The target is an ImmA/IrrE family metallo-endopeptidase from the PVC group.

Target sequence: MNIPFIENEEIWKQADAFRASRELVGNNLPPIDVLYIVDVALGFDVIDIPNLFADLQMDAAIVPGGKAIYVDKDALEGWDRHDRWSEKRLRFSIAHELGHHVMHQAVMADVSFSDFVTFKRWILDHRRSGRIEDQANEFAGRFLVPSEILLAEYDAVQKRMSAAEPRWREIEGARAFVAKSIAPHFGVNPQVIETRFDHERIWPLE

Starting nanobody, numbered sequentially along the chain: DVQLQASGGGSVQAGGSLRLSCVASQNNITLGIVGWYRQVPGSQRERVALIIARDIFYAGSVEGRFTISRDNAKNSIYLQMNNLKPEDSAVYYCRASYGEIYWGQGTQVTVSS

Co-folded model of the target and the binder:
Amino acid sequence: MNIPFIENEEIWKQADAFRASRELVGNNLPPIDVLYIVDVALGFDVIDIPNLFADLQMDAAIVPGGKAIYVDKDALEGWDRHDRWSEKRLRFSIAHELGHHVMHQAVMADVSFSDFVTFKRWILDHRRSGRIEDQANEFAGRFLVPSEILLAEYDAVQKRMSAAEPRWREIEGARAFVAKSIAPHFGVNPQVIETRFDHERIWPLE
Amino acid sequence: DVQLQASGGGSVQAGGSLRLSCVASQNNITLGIVGWYRQVPGSQRERVALIIARDIFYAGSVEGRFTISRDNAKNSIYLQMNNLKPEDSAVYYCRASYGEIYWGQGTQVTVSS
Repeated sequence: MNIPFIENEEIWKQADAFRASRELVGNNLPPIDVLYIVDVALGFDVIDIPNLFADLQMDAAIVPGGKAIYVDKDALEGWDRHDRWSEKRLRFSIAHELGHHVMHQAVMADVSFSDFVTFKRWILDHRRSGRIEDQANEFAGRFLVPSEILLAEYDAVQKRMSAAEPRWREIEGARAFVAKSIAPHFGVNPQVIETRFDHERIWPLE
Repeated sequence: DVQLQASGGGSVQAGGSLRLSCVASQNNITLGIVGWYRQVPGSQRERVALIIARDIFYAGSVEGRFTISRDNAKNSIYLQMNNLKPEDSAVYYCRASYGEIYWGQGTQVTVSS
């Protein structure tokens, strides 16, 4: 299996382009409604699977061929209850799978499945890891957190912090605190924001 | 295994209303994703309305006119169809999922101008 190397800049370009695509316009502002995207915008069949996470350690999985997405039944129930932890996890997991949909079509092009049992067997035999999963993670973080909005939220936080403590950047844990303050706007785990800071070299800004 | 029984179709003049019902068989299964699809002969089945957890989605052509709802105590799914148009004429299928997709047998809706 030939796994394409994709530079982070190209991943970011593809994530930004997908978020701005005609299909997503009007539904591409944070927190991004990933269920709307897979069901309405892309027309996937959404299928709740009992024990998807227990069996495969996935909250969501796009089925090769682009026609269906499996979602863990417990993850979906957490979404139903507005459980913030479950929502953040499922949002990121679906965005990760959208990364595969946008960037990894060639890897998935030769297979199709009629049911979960045959899909599960295939996944267990062809467990994805390494570069392809890192690329999907990079896509997800970029897709869920538009740069323009990230920088605006950061500016708002630094103004509040500077008003309270002029040397706030020197305080231990300042970066983690900023990430924690920003993440709720996007409906993501704070680590997603910290990874954006690291990979895009946003921190420290000054 | 889930069995779905659809009913409530019929003939109505344009501007009229119909309410479709779909009853799922009981076997101690909680249905997380339920909906209504429709099909005109010679075309593929298309989504009309879907409930995914707390979220409700409609096809653009029916939004504002149709309302999907569910009654979990009765294992029932409903589609209220108001201001019907001739282009709404189709066989309507209820859909549910639990590990796989289950379909009702369909109920005919015919809207005359």

Every structure and binding outcome here is a prediction, with no experimental measurement behind it.

The first design changes the nanobody's CDR2 Asp55 to Lys, which on this prediction would make binding much weaker. Asp55 hydrogen-bonds to the target's Trp79 but lies close to its Asp33, so a positive charge looks attractive on paper. Yet the lysine variant has no reliable pose, suggesting that the hydrogen bond or the short side chain matters more than the repulsion.

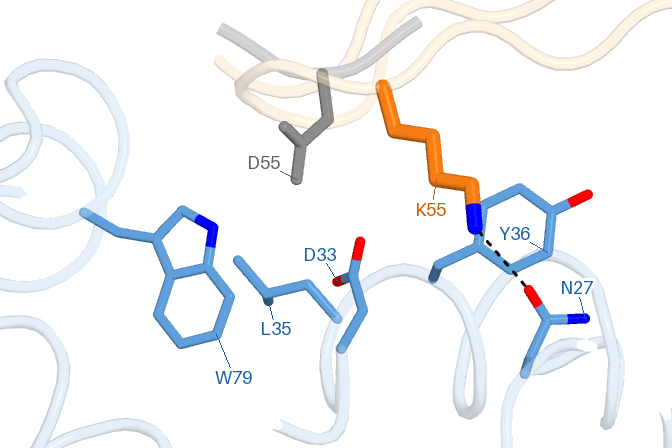
Asp55 to Lys near target Asp33 and Trp79, with the old side chain gray, the new one orange and target residues blue. Here and below, any dashes link polar atoms that lie close in one sampled model; the text follows the consensus of the predictions, so the two can differ.

Next comes Tyr98 to Val in CDR3, and predicted affinity falls sharply. The tyrosine has no consistent target contact in the starting design, and valine only grazes the target's Asp48, so the contacts do not explain the loss.

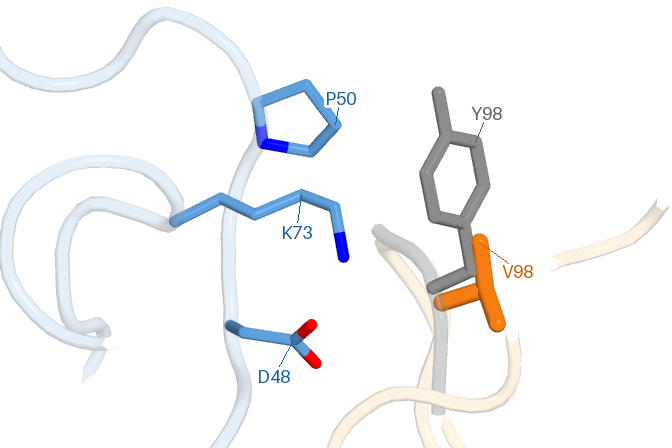
Tyr98 to Val, with target Asp48, Pro50 and Lys73.

Changing Asp55 to Arg greatly destabilizes the modelled complex. Like lysine, arginine leaves the nanobody without a dependable placement. A long, positive side chain seems a poor replacement for the small acceptor that meets the target's Trp79.

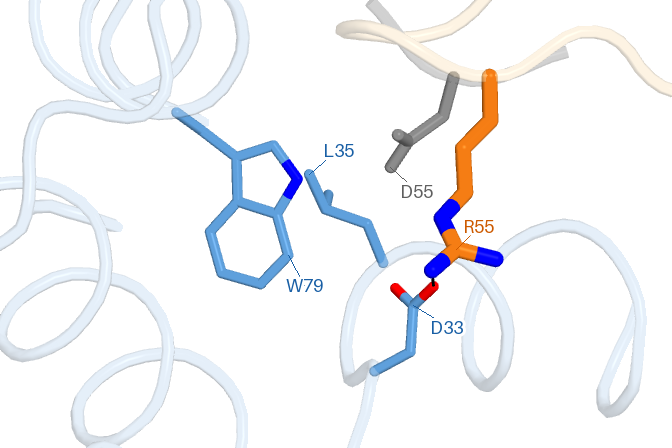
Asp55 to Arg, with target Asp33, Leu35 and Trp79.

After Ile33 to Val in CDR1, predicted affinity improves. Isoleucine lies against the target's Val46, Ile47, Asp48 and Leu76, while valine keeps only Val46 and Asp48. Lost contacts do not explain a gain, though a smaller hydrophobic group may let the surrounding loops settle more comfortably. This design becomes the running best.

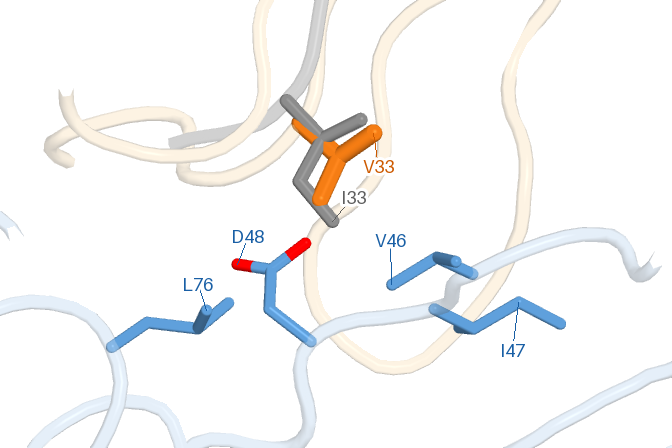
Ile33 to Val, with target Val46, Ile47, Asp48 and Leu76.

With Val33 carried forward, Arg95 to His in CDR3 would make binding much weaker in the model. The arginine hydrogen-bonds to the backbone of Val46, in a target strand, and the histidine variant cannot be placed with confidence. Shorter and mostly neutral, histidine probably lacks the reach and charge for this acidic stretch.

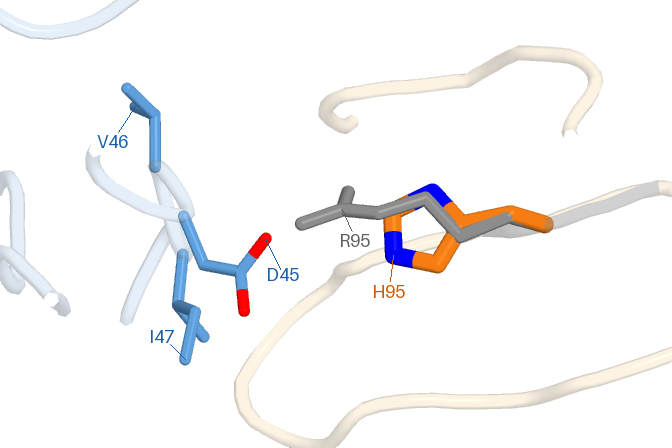
Arg95 to His, overlaid on the earlier pose, with target Asp45, Val46 and Ile47.

The next design takes Arg54 to Leu in CDR2, and computed affinity worsens severely. Arg54 rests against the target's Trp79, Asp80 and His82, hydrogen-bonds to the Trp79 backbone and forms a salt bridge with Glu87. Leucine can supply neither polar side-chain interaction, which may be why no convincing pose emerges.

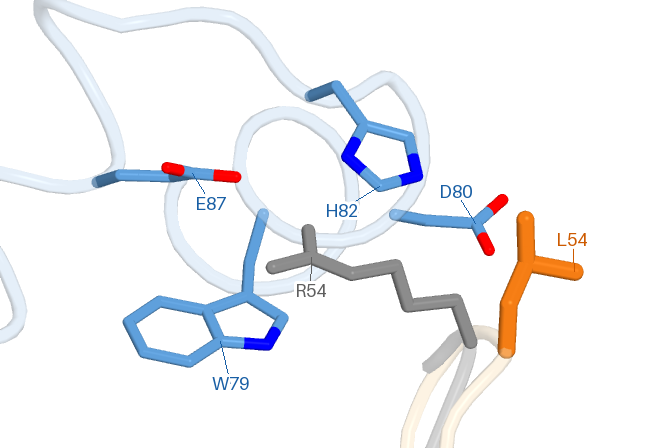
Arg54 to Leu, overlaid on the earlier pose, with target Trp79, Asp80, His82 and Glu87.

The neighboring substitution, Ala53 to Ser, strongly destabilizes the predicted complex. Alanine nestles against the target's Leu76 and Asp80. Serine keeps the Leu76 packing and hydrogen-bonds to the backbone of both residues, so the contacts alone would suggest a gain. Perhaps those bonds do not repay the cost of taking a hydroxyl out of water in a tight space.

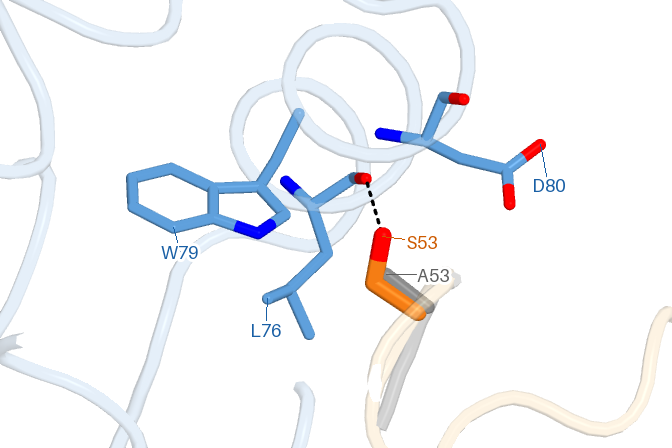
Ala53 to Ser, with target Leu76, Trp79 and Asp80.

Expected affinity after Thr30 to Phe in CDR1 is greatly reduced. In the running best, Thr30 hydrogen-bonds through its backbone to the target's Lys73. Phenylalanine could in principle do the same, yet the pose becomes uncertain, possibly because the ring crowds the site or reshapes the loop.

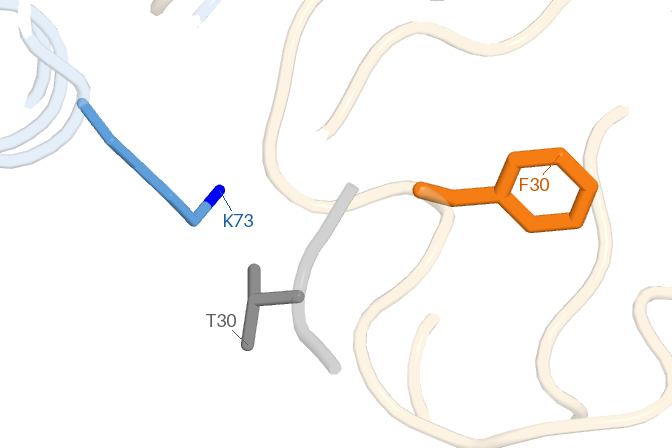
Thr30 to Phe, overlaid on the earlier pose, with target Lys73.

Ala53 to Asp would, by this prediction, make binding far weaker. No trustworthy pose remains, and the substitution would put a carboxylate where a methyl meets the target's Leu76 and Asp80. Charge repulsion may contribute, but neutral serine also fares badly, which points to a need for something small and nonpolar.

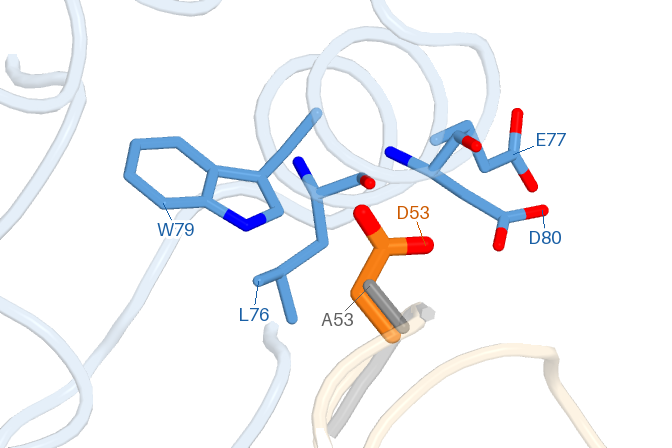
Ala53 to Asp, overlaid on the earlier pose, with target Leu76, Glu77, Trp79 and Asp80.

Back in CDR3, the substitution is Ser97 to Val, and predicted affinity drops steeply. Both residues touch the target's Ile47, but only serine hydrogen-bonds to its Asp48. The nanobody's Arg95 also trades its bond to the target's Val46 backbone for a salt bridge with Asp45. The missing hydroxyl is the likeliest cause, perhaps compounded by the added bulk.

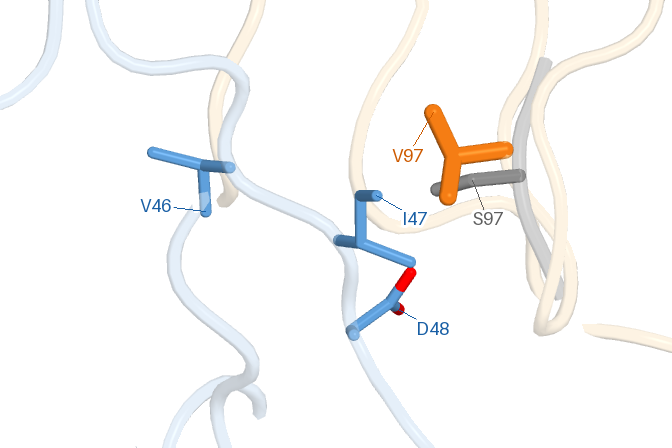
Ser97 to Val, with target Val46, Ile47 and Asp48.

Tyr98 to Thr destabilizes the modelled complex, though less drastically. In the running best, the tyrosine now lies against the target's Pro50 and Lys73, whereas threonine merely brushes Asp48 and Lys73. The nanobody's Arg95 again gains a salt bridge to target Asp45, without rescuing the design. Together with the valine result, this suggests that a short, branched side chain cannot replace the ring, whether for packing or for loop shape.

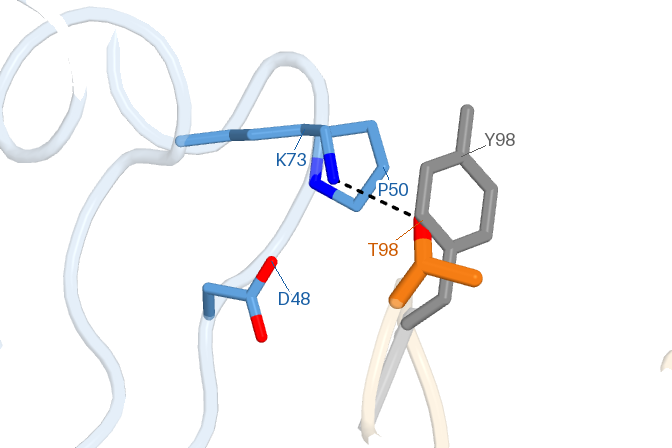
Tyr98 to Thr, with target Asp48, Pro50 and Lys73.

After Ser97 to Tyr, computed affinity is much lower, and the model finds no settled pose. Tyrosine has a hydroxyl too, but carries it on a large ring that probably cannot fit where serine meets the target's Ile47 and Asp48.

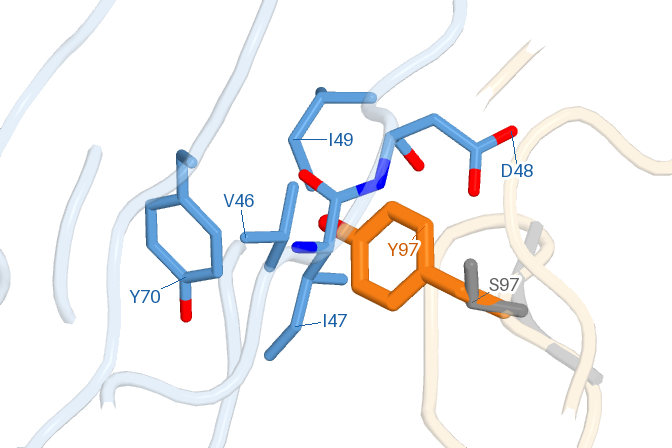
Ser97 to Tyr, overlaid on the earlier pose, with target Ile47, Asp48, Ile49 and Tyr70.

On this prediction, Gly32 to Asn in CDR1 would make binding stronger. Glycine makes only glancing contact with the target's Asp48 and Lys73, while asparagine hydrogen-bonds to Asp48 and Glu77 and leans on Leu76. A neutral amide plausibly suits this gap because it can donate to carboxylates without adding charge. Elsewhere, the nanobody's Arg95 switches from the target's Val46 backbone to a salt bridge with Asp45, and framework Arg47 stops packing against target Asp39. Asn32 joins Val33 in the running best.

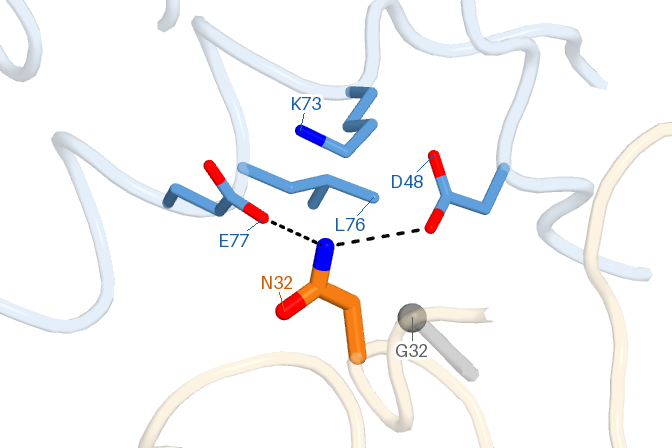
Gly32 to Asn, with target Asp48, Lys73, Leu76 and Glu77.

The following design changes Arg54 to Val, and predicted affinity worsens greatly. As with leucine, there is no credible pose. Valine can neither extend along the target's Trp79 and His82 nor pair with Glu87, reinforcing the inference that this position needs length and a charged, hydrogen-bonding tip.

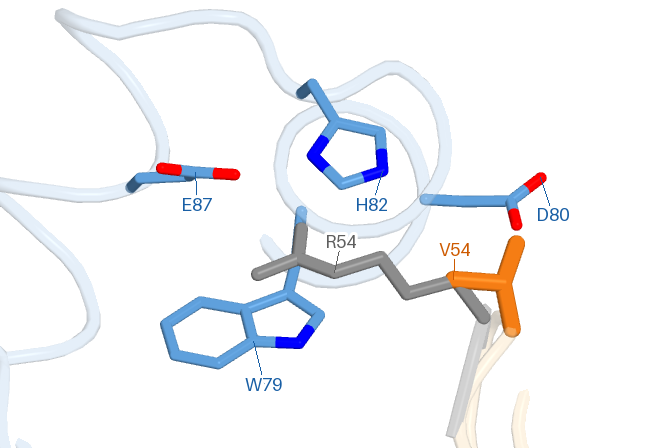
Arg54 to Val, overlaid on the earlier pose, with target Trp79, Asp80, His82 and Glu87.

Leu50 to Thr in CDR2 greatly stabilizes the predicted complex. Leucine hardly reaches Asp39 on a target helix, whereas threonine sits against it and forms a hydrogen bond. The nanobody's Arg47 gives up its salt bridge to that aspartate and packs against target Val40, its Phe57 picks up target Leu35, and its Asn32 leaves target Leu76. The gain probably comes from giving the carboxylate a compact polar partner in place of a greasy neighbor. Thr50 is kept in the running best.

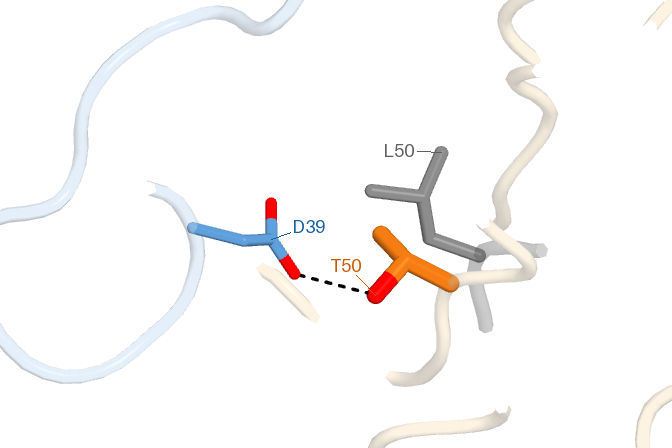
Leu50 to Thr, with target Asp39.

Expected affinity after Ser97 to Asp is sharply reduced, with no reliable pose. Serine by now hydrogen-bonds to both the backbone and the side chain of the target's Asp48. Aspartate would face that residue with a like charge and, as with valine and tyrosine, the small hydrogen-bond donor is gone.

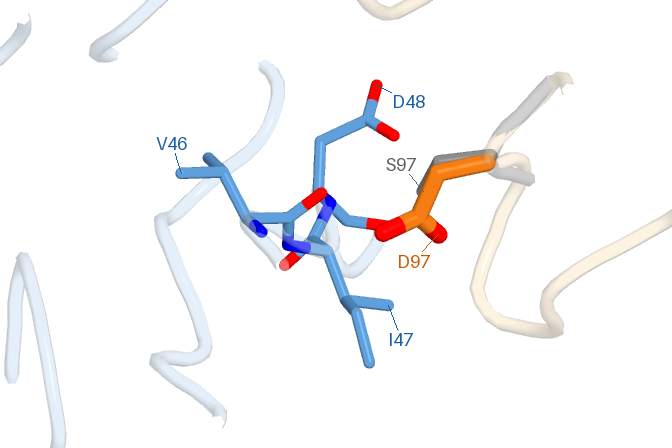
Ser97 to Asp, overlaid on the earlier pose, with target Val46, Ile47 and Asp48.

The best design overall combines Gly32 to Asn, Ile33 to Val and Leu50 to Thr. It has a confidently modelled interface and is predicted to bind far better than the starting nanobody.

Final sequence: DVQLQASGGGSVQAGGSLRLSCVASQNNITLNVVGWYRQVPGSQRERVATIIARDIFYAGSVEGRFTISRDNAKNSIYLQMNNLKPEDSAVYYCRASYGEIYWGQGTQVTVSS

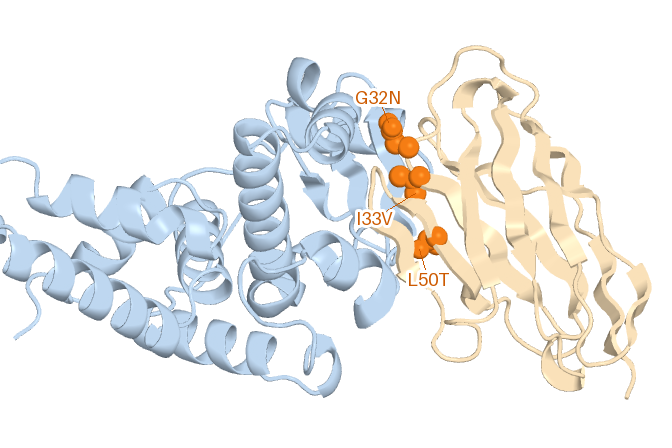
The final complex, with the target pale blue, the nanobody pale orange and the substituted side chains as orange spheres.

The predictions favor a binder that meets this acidic surface with compact, neutral hydrogen-bond donors: Thr50 for the target's Asp39, Asn32 for its Asp48 and Glu77, and Ser97 for its Asp48. They also favor keeping the long, charged Arg54 and Arg95, which pair with target Glu87 and Asp45, and keeping Asp55 beside target Trp79 despite the nearby like charge.

Nonpolar positions appear to depend on size. The nanobody does best with Val33 against target Val46, Ala53 against target Leu76 and Asp80, and a tyrosine ring at 98. Its Ile52 and Phe57 cover the helix around target Leu35 and Asp39, while the Gly99 backbone and Ile101 meet the strand from Asp45 to Asp48, although none of these was varied.

On the nanobody, the predictions argue against positive charge at 55, polar groups at 53, phenylalanine at 30, shorter side chains at 54, 95 or 98, and anything bulkier or acidic at 97. An added hydrogen bond or an apparent charge match is not enough by itself, and seems to help only when the side chain also fits its space.